Q: The target is the Holliday junction resolvase RecU from Clostridia, with this sequence: MGNRGRALEDLLEAAFDSDSETCMFRQSNRIVLLRDGRAFPQKGAPVDFVGVVRGVPVVVECKETKANRLPLNKSRFPENEITALQRFSDSGGSSFVVAAFWKHNRIAVFSFRTFKGLMSYRKSVYPEDADVVFPVSKVKKITEVFQLHDNISRQRRNS

The starting minibinder is: MREIIRSFQRKVDSMPPRQRERFASGMLLALKFLRATNGGVSDDDIEEMKAYVARIVRESRRRR

A model of the two together, with the target as the first chain:
């Protein structure tokens, strides 16, 4: 009998692994092996993925819900997670929150800028609040979405 | 981690020259993030990648 998995993380990992121009490190699978042979998940990982997607340095935090909305409470989005997303963005990377809304068969991609803005006045978000939304069957598009967002963001800063 | 870095470098070396600097620089940023968040990246890993990025940049300038 399998453990409750991270279904969105599994889908994203497969999508990243299928893209020859992407190198992503999945943090939730990290295990600390003790000298006596016991294994424990590595604690303190603040985000689910970090790496390079088609030349873009990216971090991703994955969330999922079976409801119509994704709550933005602090237990779901602890301060260390938000701080890590911000620090990566401040260093010149691209930080994202990717949410699966299983009831609607949708994957919603929030840039951290969009997500942080929503957090300032919303208690929940919906798929239509995201920068990009696509069906779960199209999860491989996520690498293109990250690349496109980076191109648009760089153009705005340069103009 | 060392094998991952070397595998990445081989991938970058196989790319068109115009893409290499961006990929190498992006990976350095990702490794620095992993180092800062206890992600199993050593100072030696960072220095190796810095040296790699510097080489890519020098090679890019020679083509110009």
């Amino acid at each position: 009998m399998g453990n409750r998995g991270r279904a969105l993380e599994d889908l994203l990992e497969a999508a990243f692994d299928s893209d020859s121009e992407t190198c992503m490190f999945r943090q939730s699978n990290r295990i600390v092996l003790l000298r006596d042979g016991r294994a424990f998940p590595q604690k303190g990982a603040p985000v689910d993925f970090v790496g390079v997607v088609r030349g873009v340095p990216v971090v991703v935090e994955c969330k999922e819900t079976k409801a119509n909305r994704l709550p933005l409470n602090k237990s779901r989005f602890p301060e260390n997670e938000i701080t890590a997303l911000q620090r990566f963005s401040d260093s010149g990377g691209s930080s994202f929150v990717v949410a699966a809304f299983w009831k609607h068969n949708r994957i919603a991609v929030f840039s951290f800028r969009t997500f942080k803005g929503l957090m300032s006045y919303r208690k929940s978000v919906y798929p239509e609040d995201a920068d990009v939304v696509f069906p779960v069957s199209k999860v491989k598009k996520i690498t293109e979405v990250f690349q496109l967002h980076d191109n648009i963001s760089r153009q705005r800063r340069n103009s | 981690m060392r094998e991952i870095i070397r595998s990445f470098q081989r991938k970058v070396d196989s790319m068109p020259p115009r893409q290499r600097e961006r990929f190498a620089s992006g990976m350095l940023l990702a490794l620095k993030f992993l180092r800062a968040t206890n992600g199993g990246v050593s100072d030696d890993d960072i220095e190796e990648m810095k040296a790699y990025v510097a080489r890519i940049v020098r090679e890019s300038r020679r083509r110009r």

A: All structures and binding effects here come from computation rather than measurement.

Q: In the first round, does T37N/V53A make the binder less sticky toward the target?

A: No, it is predicted to be equally sticky. In the binder's second helix, asparagine 37 rests on target P46 just as threonine does. Position 53, in the third helix, makes no steady contact either way. The starting design remains the current lead.

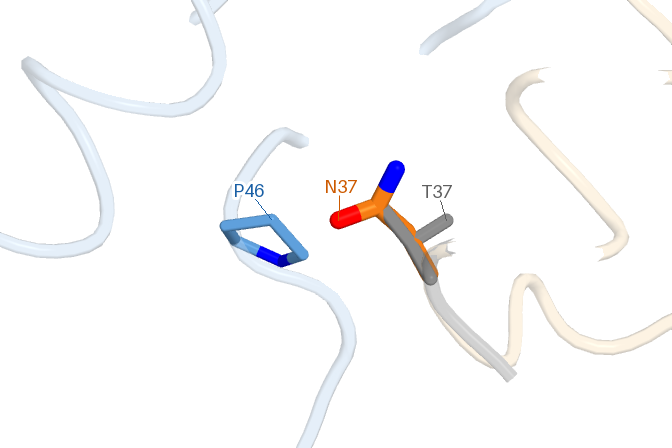
T37N beside target P46, with the old side chain gray, the new one orange and target residues blue. Only one of the repeated predictions is pictured each time, with dashes for its possible hydrogen bonds; a bond that most other predictions lack is treated as absent in the text.

Q: What's the verdict on I4L/F33I?

A: Unfavourable, with far weaker predicted binding. Leucine 4, in the first helix, keeps the contact with target F25. In the second helix, F33 lies against target V47, V50, V59, A84 and F88, whereas isoleucine reaches only F88 and S91. Binder L29 also loses target F88 and G92. The smaller side chain probably leaves this hydrophobic pocket underfilled.

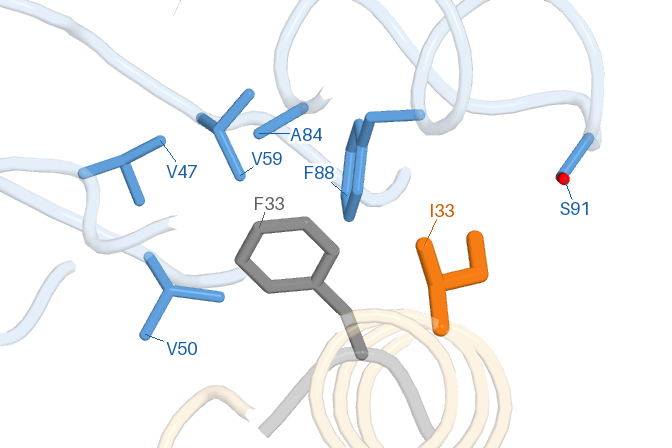
F33I with target V47, V50, V59, A84, F88 and S91.

Q: Is binding worse or better with M27V/G40W?

A: Worse, by prediction. The binder's M27, in the second helix, spans target C23, F25 and V52, but the shorter valine only grazes V52. Tryptophan at loop position 40 adds packing and a hydrogen bond with target Q42, apparently too little to compensate.

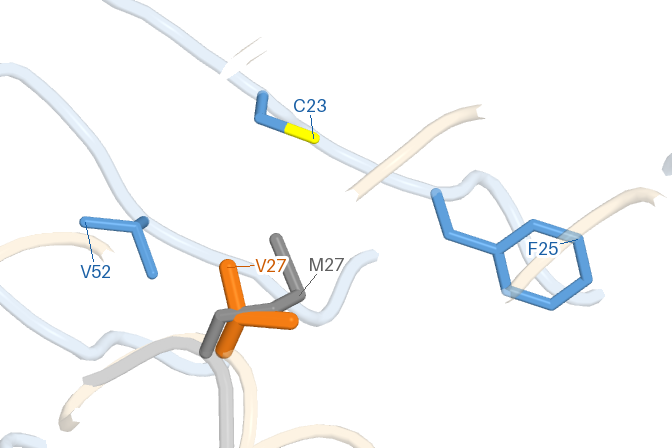
M27V with target C23, F25 and V52.

Q: Does Q19R/A30V/G40S compromise binding relative to the current lead?

A: No, it is expected to match it, so the lead stays. In the second helix, arginine 19 forms a salt bridge with target E21, which glutamine only brushes. Valine 30 extends alanine's contact with target G51 to V50 and F88, while serine 40 holds no steady contact. The added contacts don't explain the flat result.

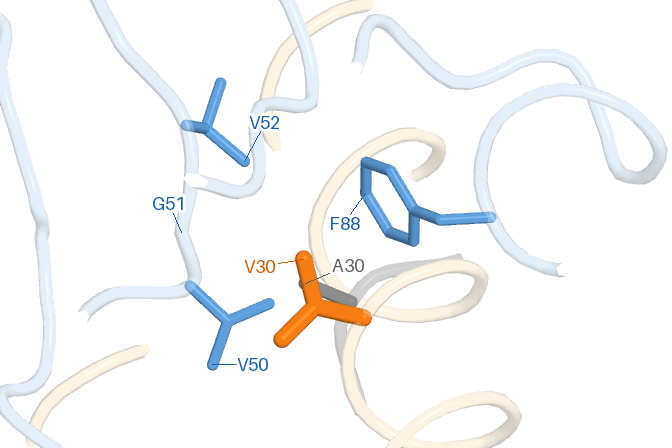
A30V with target V50, G51, V52 and F88.

Q: Quick sanity check on K11E/F23W/A30I: gain, loss, or wash?

A: A large predicted loss, with no reliable bound structure. In the lead, K11 in the first helix hydrogen-bonds to the backbone of target S20, and F23 in the second covers target E21, V52, R54 and G55. Glutamate may be repelled by the acidic residues around S20, and bulkier side chains at 23 and 30 may crowd the interface, but the causes can't be separated.

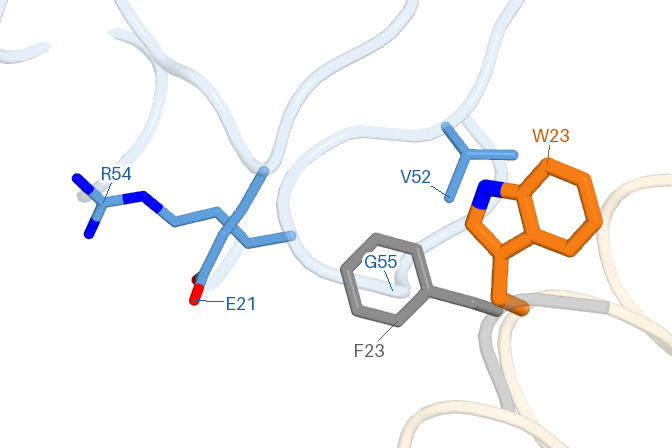
F23W with target E21, V52, R54 and G55.

Q: Is binding impaired by R22L/F33W/L34F?

A: Yes, severely in the prediction, and the binder can't be placed with confidence. The lead's R22, in the second helix, hydrogen-bonds to the backbone of target G55 and pairs with D150, which leucine cannot do. Binder L34 sits on target F25 and V50, so enlarging both it and F33 may overfill a snug surface.

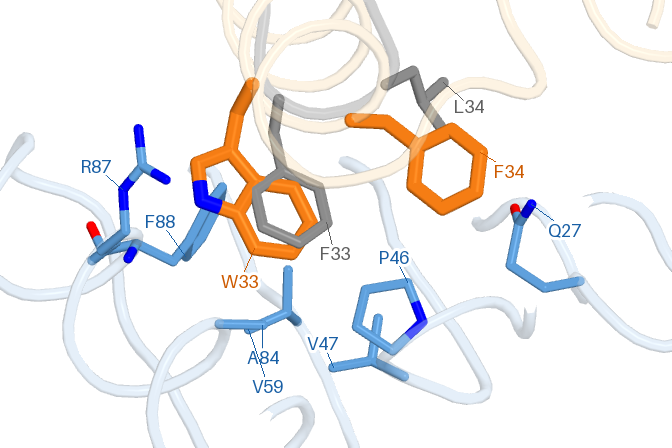
F33W/L34F with target Q27, P46, V47, V59, A84, R87 and F88.

Q: With F23L/M27I, does the binder become less sticky?

A: No, modelled stickiness is about the same, and the lead is kept. Leucine 23 retains only target V52, and isoleucine 27 only target C23. Both remain hydrophobic, which may be enough here despite the reduced coverage.

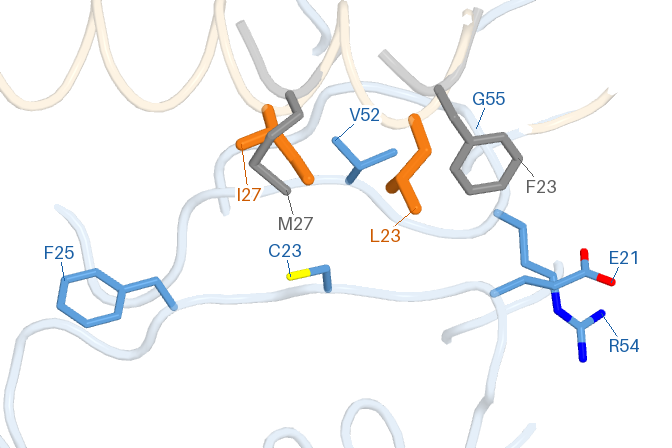
F23L/M27I with target E21, C23, F25, V52, R54 and G55.

Q: What's the verdict on R22K/M27K?

A: Strongly unfavourable for predicted binding, with no dependable bound arrangement. Lysine preserves the charge at 22, but at 27 it brings a charge to the nonpolar patch of target C23, F25 and V52. The cost of burying that charge is the likelier culprit.

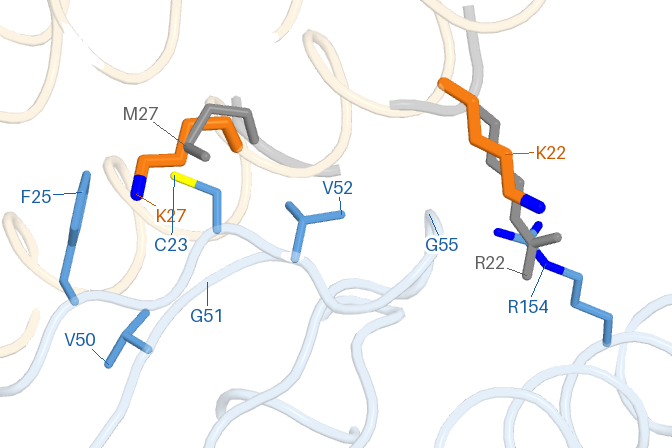
R22K/M27K with target C23, F25, V50, G51, V52, G55 and R154.

Q: Is binding worse or better with K11L/A30N/F33V?

A: Far worse, as computed, and the binder's placement is uncertain. Leucine 11 lacks a side-chain donor for the target's backbone, asparagine 30 brings a polar group toward target G51, and valine 33 is much smaller than the ring it replaces. Any of these could contribute.

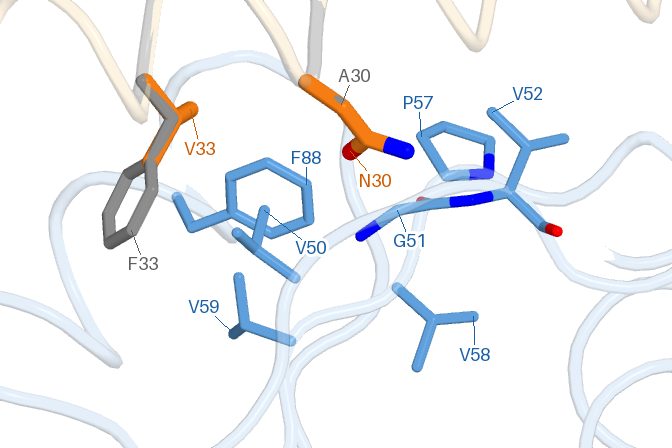
A30N/F33V laid onto the earlier design's pose, with target V50, G51, V52, P57, V58, V59 and F88.

Q: Does F33L/L34M compromise binding?

A: Yes, the prediction is a heavy setback. Methionine 34 keeps target V50 but trades F25 for Q27. Leucine 33, like isoleucine earlier, touches only target F88 and S91, and binder L29 again loses its contacts. The repeated pattern suggests that being hydrophobic isn't enough at 33: shape matters too.

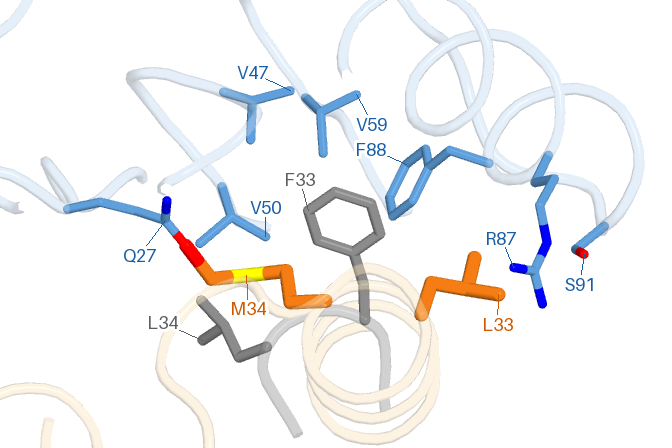
F33L/L34M with target Q27, V47, V50, V59, R87, F88 and S91.

Q: Gain, loss, or wash for K11L/F33H/L34Q?

A: A large computed loss, leaving no trustworthy model of the complex. Histidine 33 and glutamine 34 put polar groups where the lead covers the nonpolar surface around target V50, which is probably costly. Position 11 also gives up its side-chain hydrogen bond.

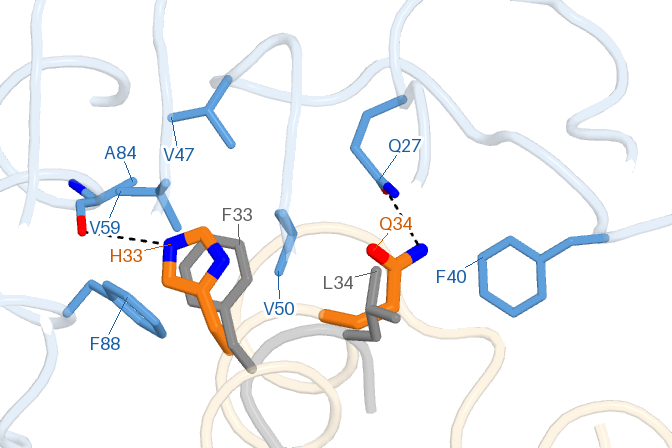
F33H/L34Q with target Q27, F40, V47, V50, V59, A84 and F88.

Q: Is binding impaired by I4T/F8I/R22I?

A: No, predicted binding is preserved, and the lead is unchanged. Threonine 4 still touches target F25, and position 8, also in the first helix, moves from target C23 to F25. Isoleucine 22 rests on target G55 without the hydrogen bond or the D150 salt bridge. Those look dispensable, perhaps because arginine also sits near the like charge of target R154.

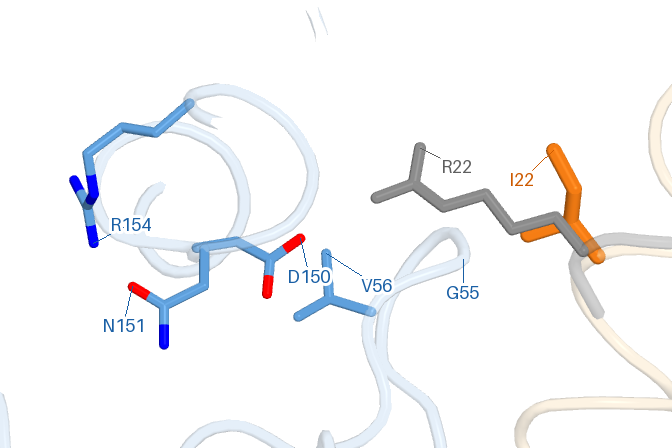
R22I with target G55, V56, D150, N151 and R154.

Q: Does F23Y/M27Q/A36Y make the binder less sticky?

A: Yes, it is predicted to be less sticky. Tyrosine 23 keeps the ring's packing and adds hydrogen bonds to the backbone of target E21 and G55. Tyrosine 36, in the second helix, settles on target R87, which alanine hardly reaches. Glutamine 27, however, keeps only target V52, so a polar group on that greasy patch may outweigh the additions.

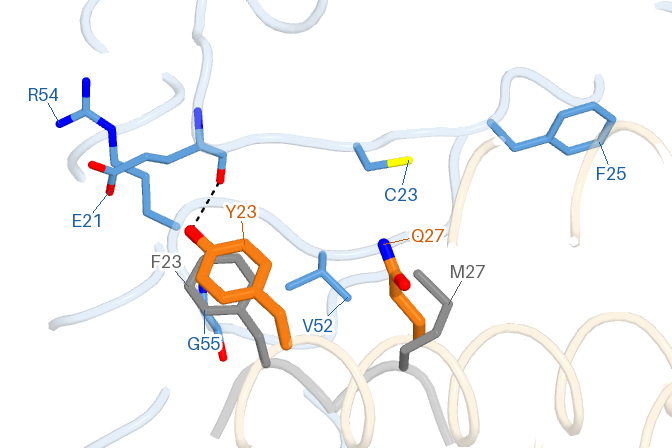
F23Y/M27Q with target E21, C23, F25, V52, R54 and G55.

Q: What's the verdict on G26S/A30V?

A: Favourable: predicted binding improves, and this becomes the current lead. In the second helix, G26 only skims target V52 and P57, while serine packs against both and hydrogen-bonds to the backbone of G55. Valine 30 adds target V50 and P57 to the G51 contact. These modest enlargements seem to fill gaps. A30V appeared earlier without a gain, which hints at the serine, but neither mutation is tested alone.

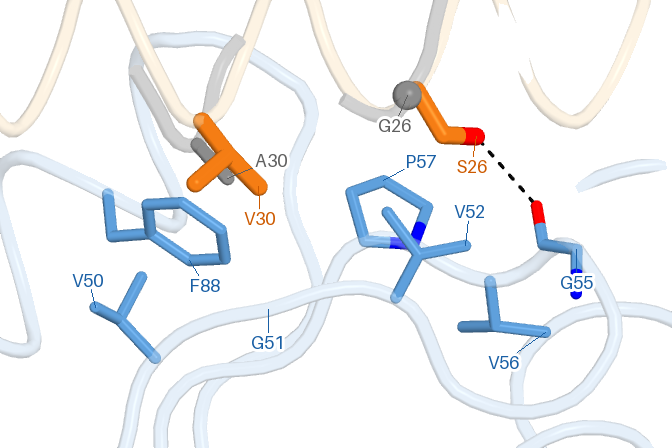
G26S/A30V with target V50, G51, V52, G55, V56, P57 and F88.

Q: Is binding worse or better with F23T/F33L/T37S?

A: Much worse than the new lead, by prediction. Threonine 23 scarcely reaches target V52 and G55, and leucine 33 gives up target V50 and V59, touching just F88 and S91. Serine 37 has no steady contact, though threonine's is already faint. The binder shifts and its K11 loses the bond to target S20, plausibly because both aromatic supports are gone.

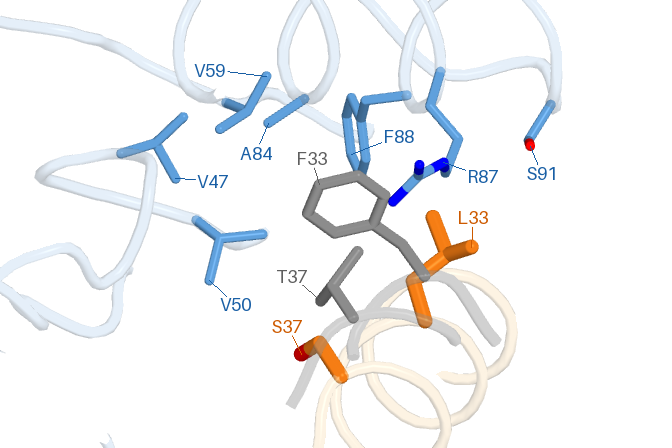
F33L/T37S with target V47, V50, V59, A84, R87, F88 and S91.

Q: Does I4P/F8Y/N38G compromise binding relative to the current lead?

A: No, it is a predicted improvement and takes over as the lead. Proline 4 lets go of target F25, and glycine at loop position 38 drops faint contacts with target Q27 and Q42. Where F8 touches target C23, tyrosine covers C23, M24 and F25 and hydrogen-bonds to the M24 backbone. Binder K11 also swaps its bond to target S20 for the backbone of D17 and D19. The tyrosine's hydroxyl is a plausible source of the gain, though the mutations come together.

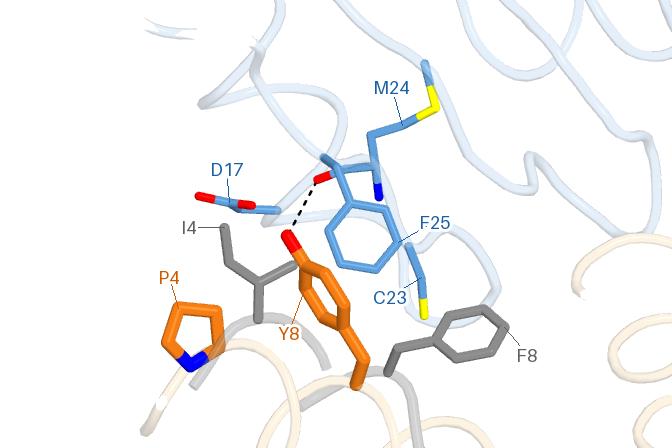
I4P/F8Y with target D17, C23, M24 and F25, the old binder laid onto the new pose.

Q: Which design comes out best overall?

A: The one carrying I4P/F8Y/G26S/A30V/N38G. It is predicted to bind far better than the start, with a confidently modelled interface. Its sequence is: MREPIRSYQRKVDSMPPRQRERFASSMLLVLKFLRATGGGVSDDDIEEMKAYVARIVRESRRRR

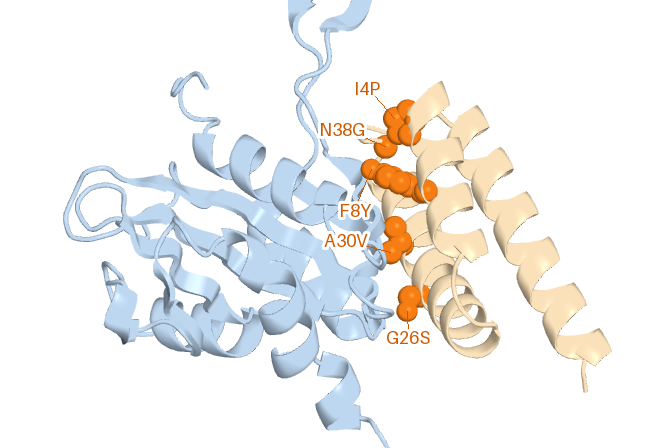
The final complex, with the target pale blue, the binder pale orange and side chains that differ from the start as orange spheres.

Q: What does this target want from a binder?

A: The predictions favor a hydrophobic face on the second helix, anchored by F33 in the pocket of target V47, V50, V59, A84 and F88. Every variant replacing that phenylalanine fares far worse, although each carries other mutations. Around it, they favor leucines at 29 and 34, valine at 30, and sizeable nonpolar side chains at 23 and 27 against target C23, F25 and V52.

The favored polar groups reach the target's backbone: binder S26 to G55, Y8 to M24, and K11 to the stretch from D17 to T22. Salt bridges from binder positions 19 and 22 show no clear predicted benefit, and position 4 tolerates variety. The predictions argue against charged or polar side chains at 27, 33 and 34, against shrinking 23 or 27 as far as threonine or valine, and against enlarging several interface residues to bulky ones at once.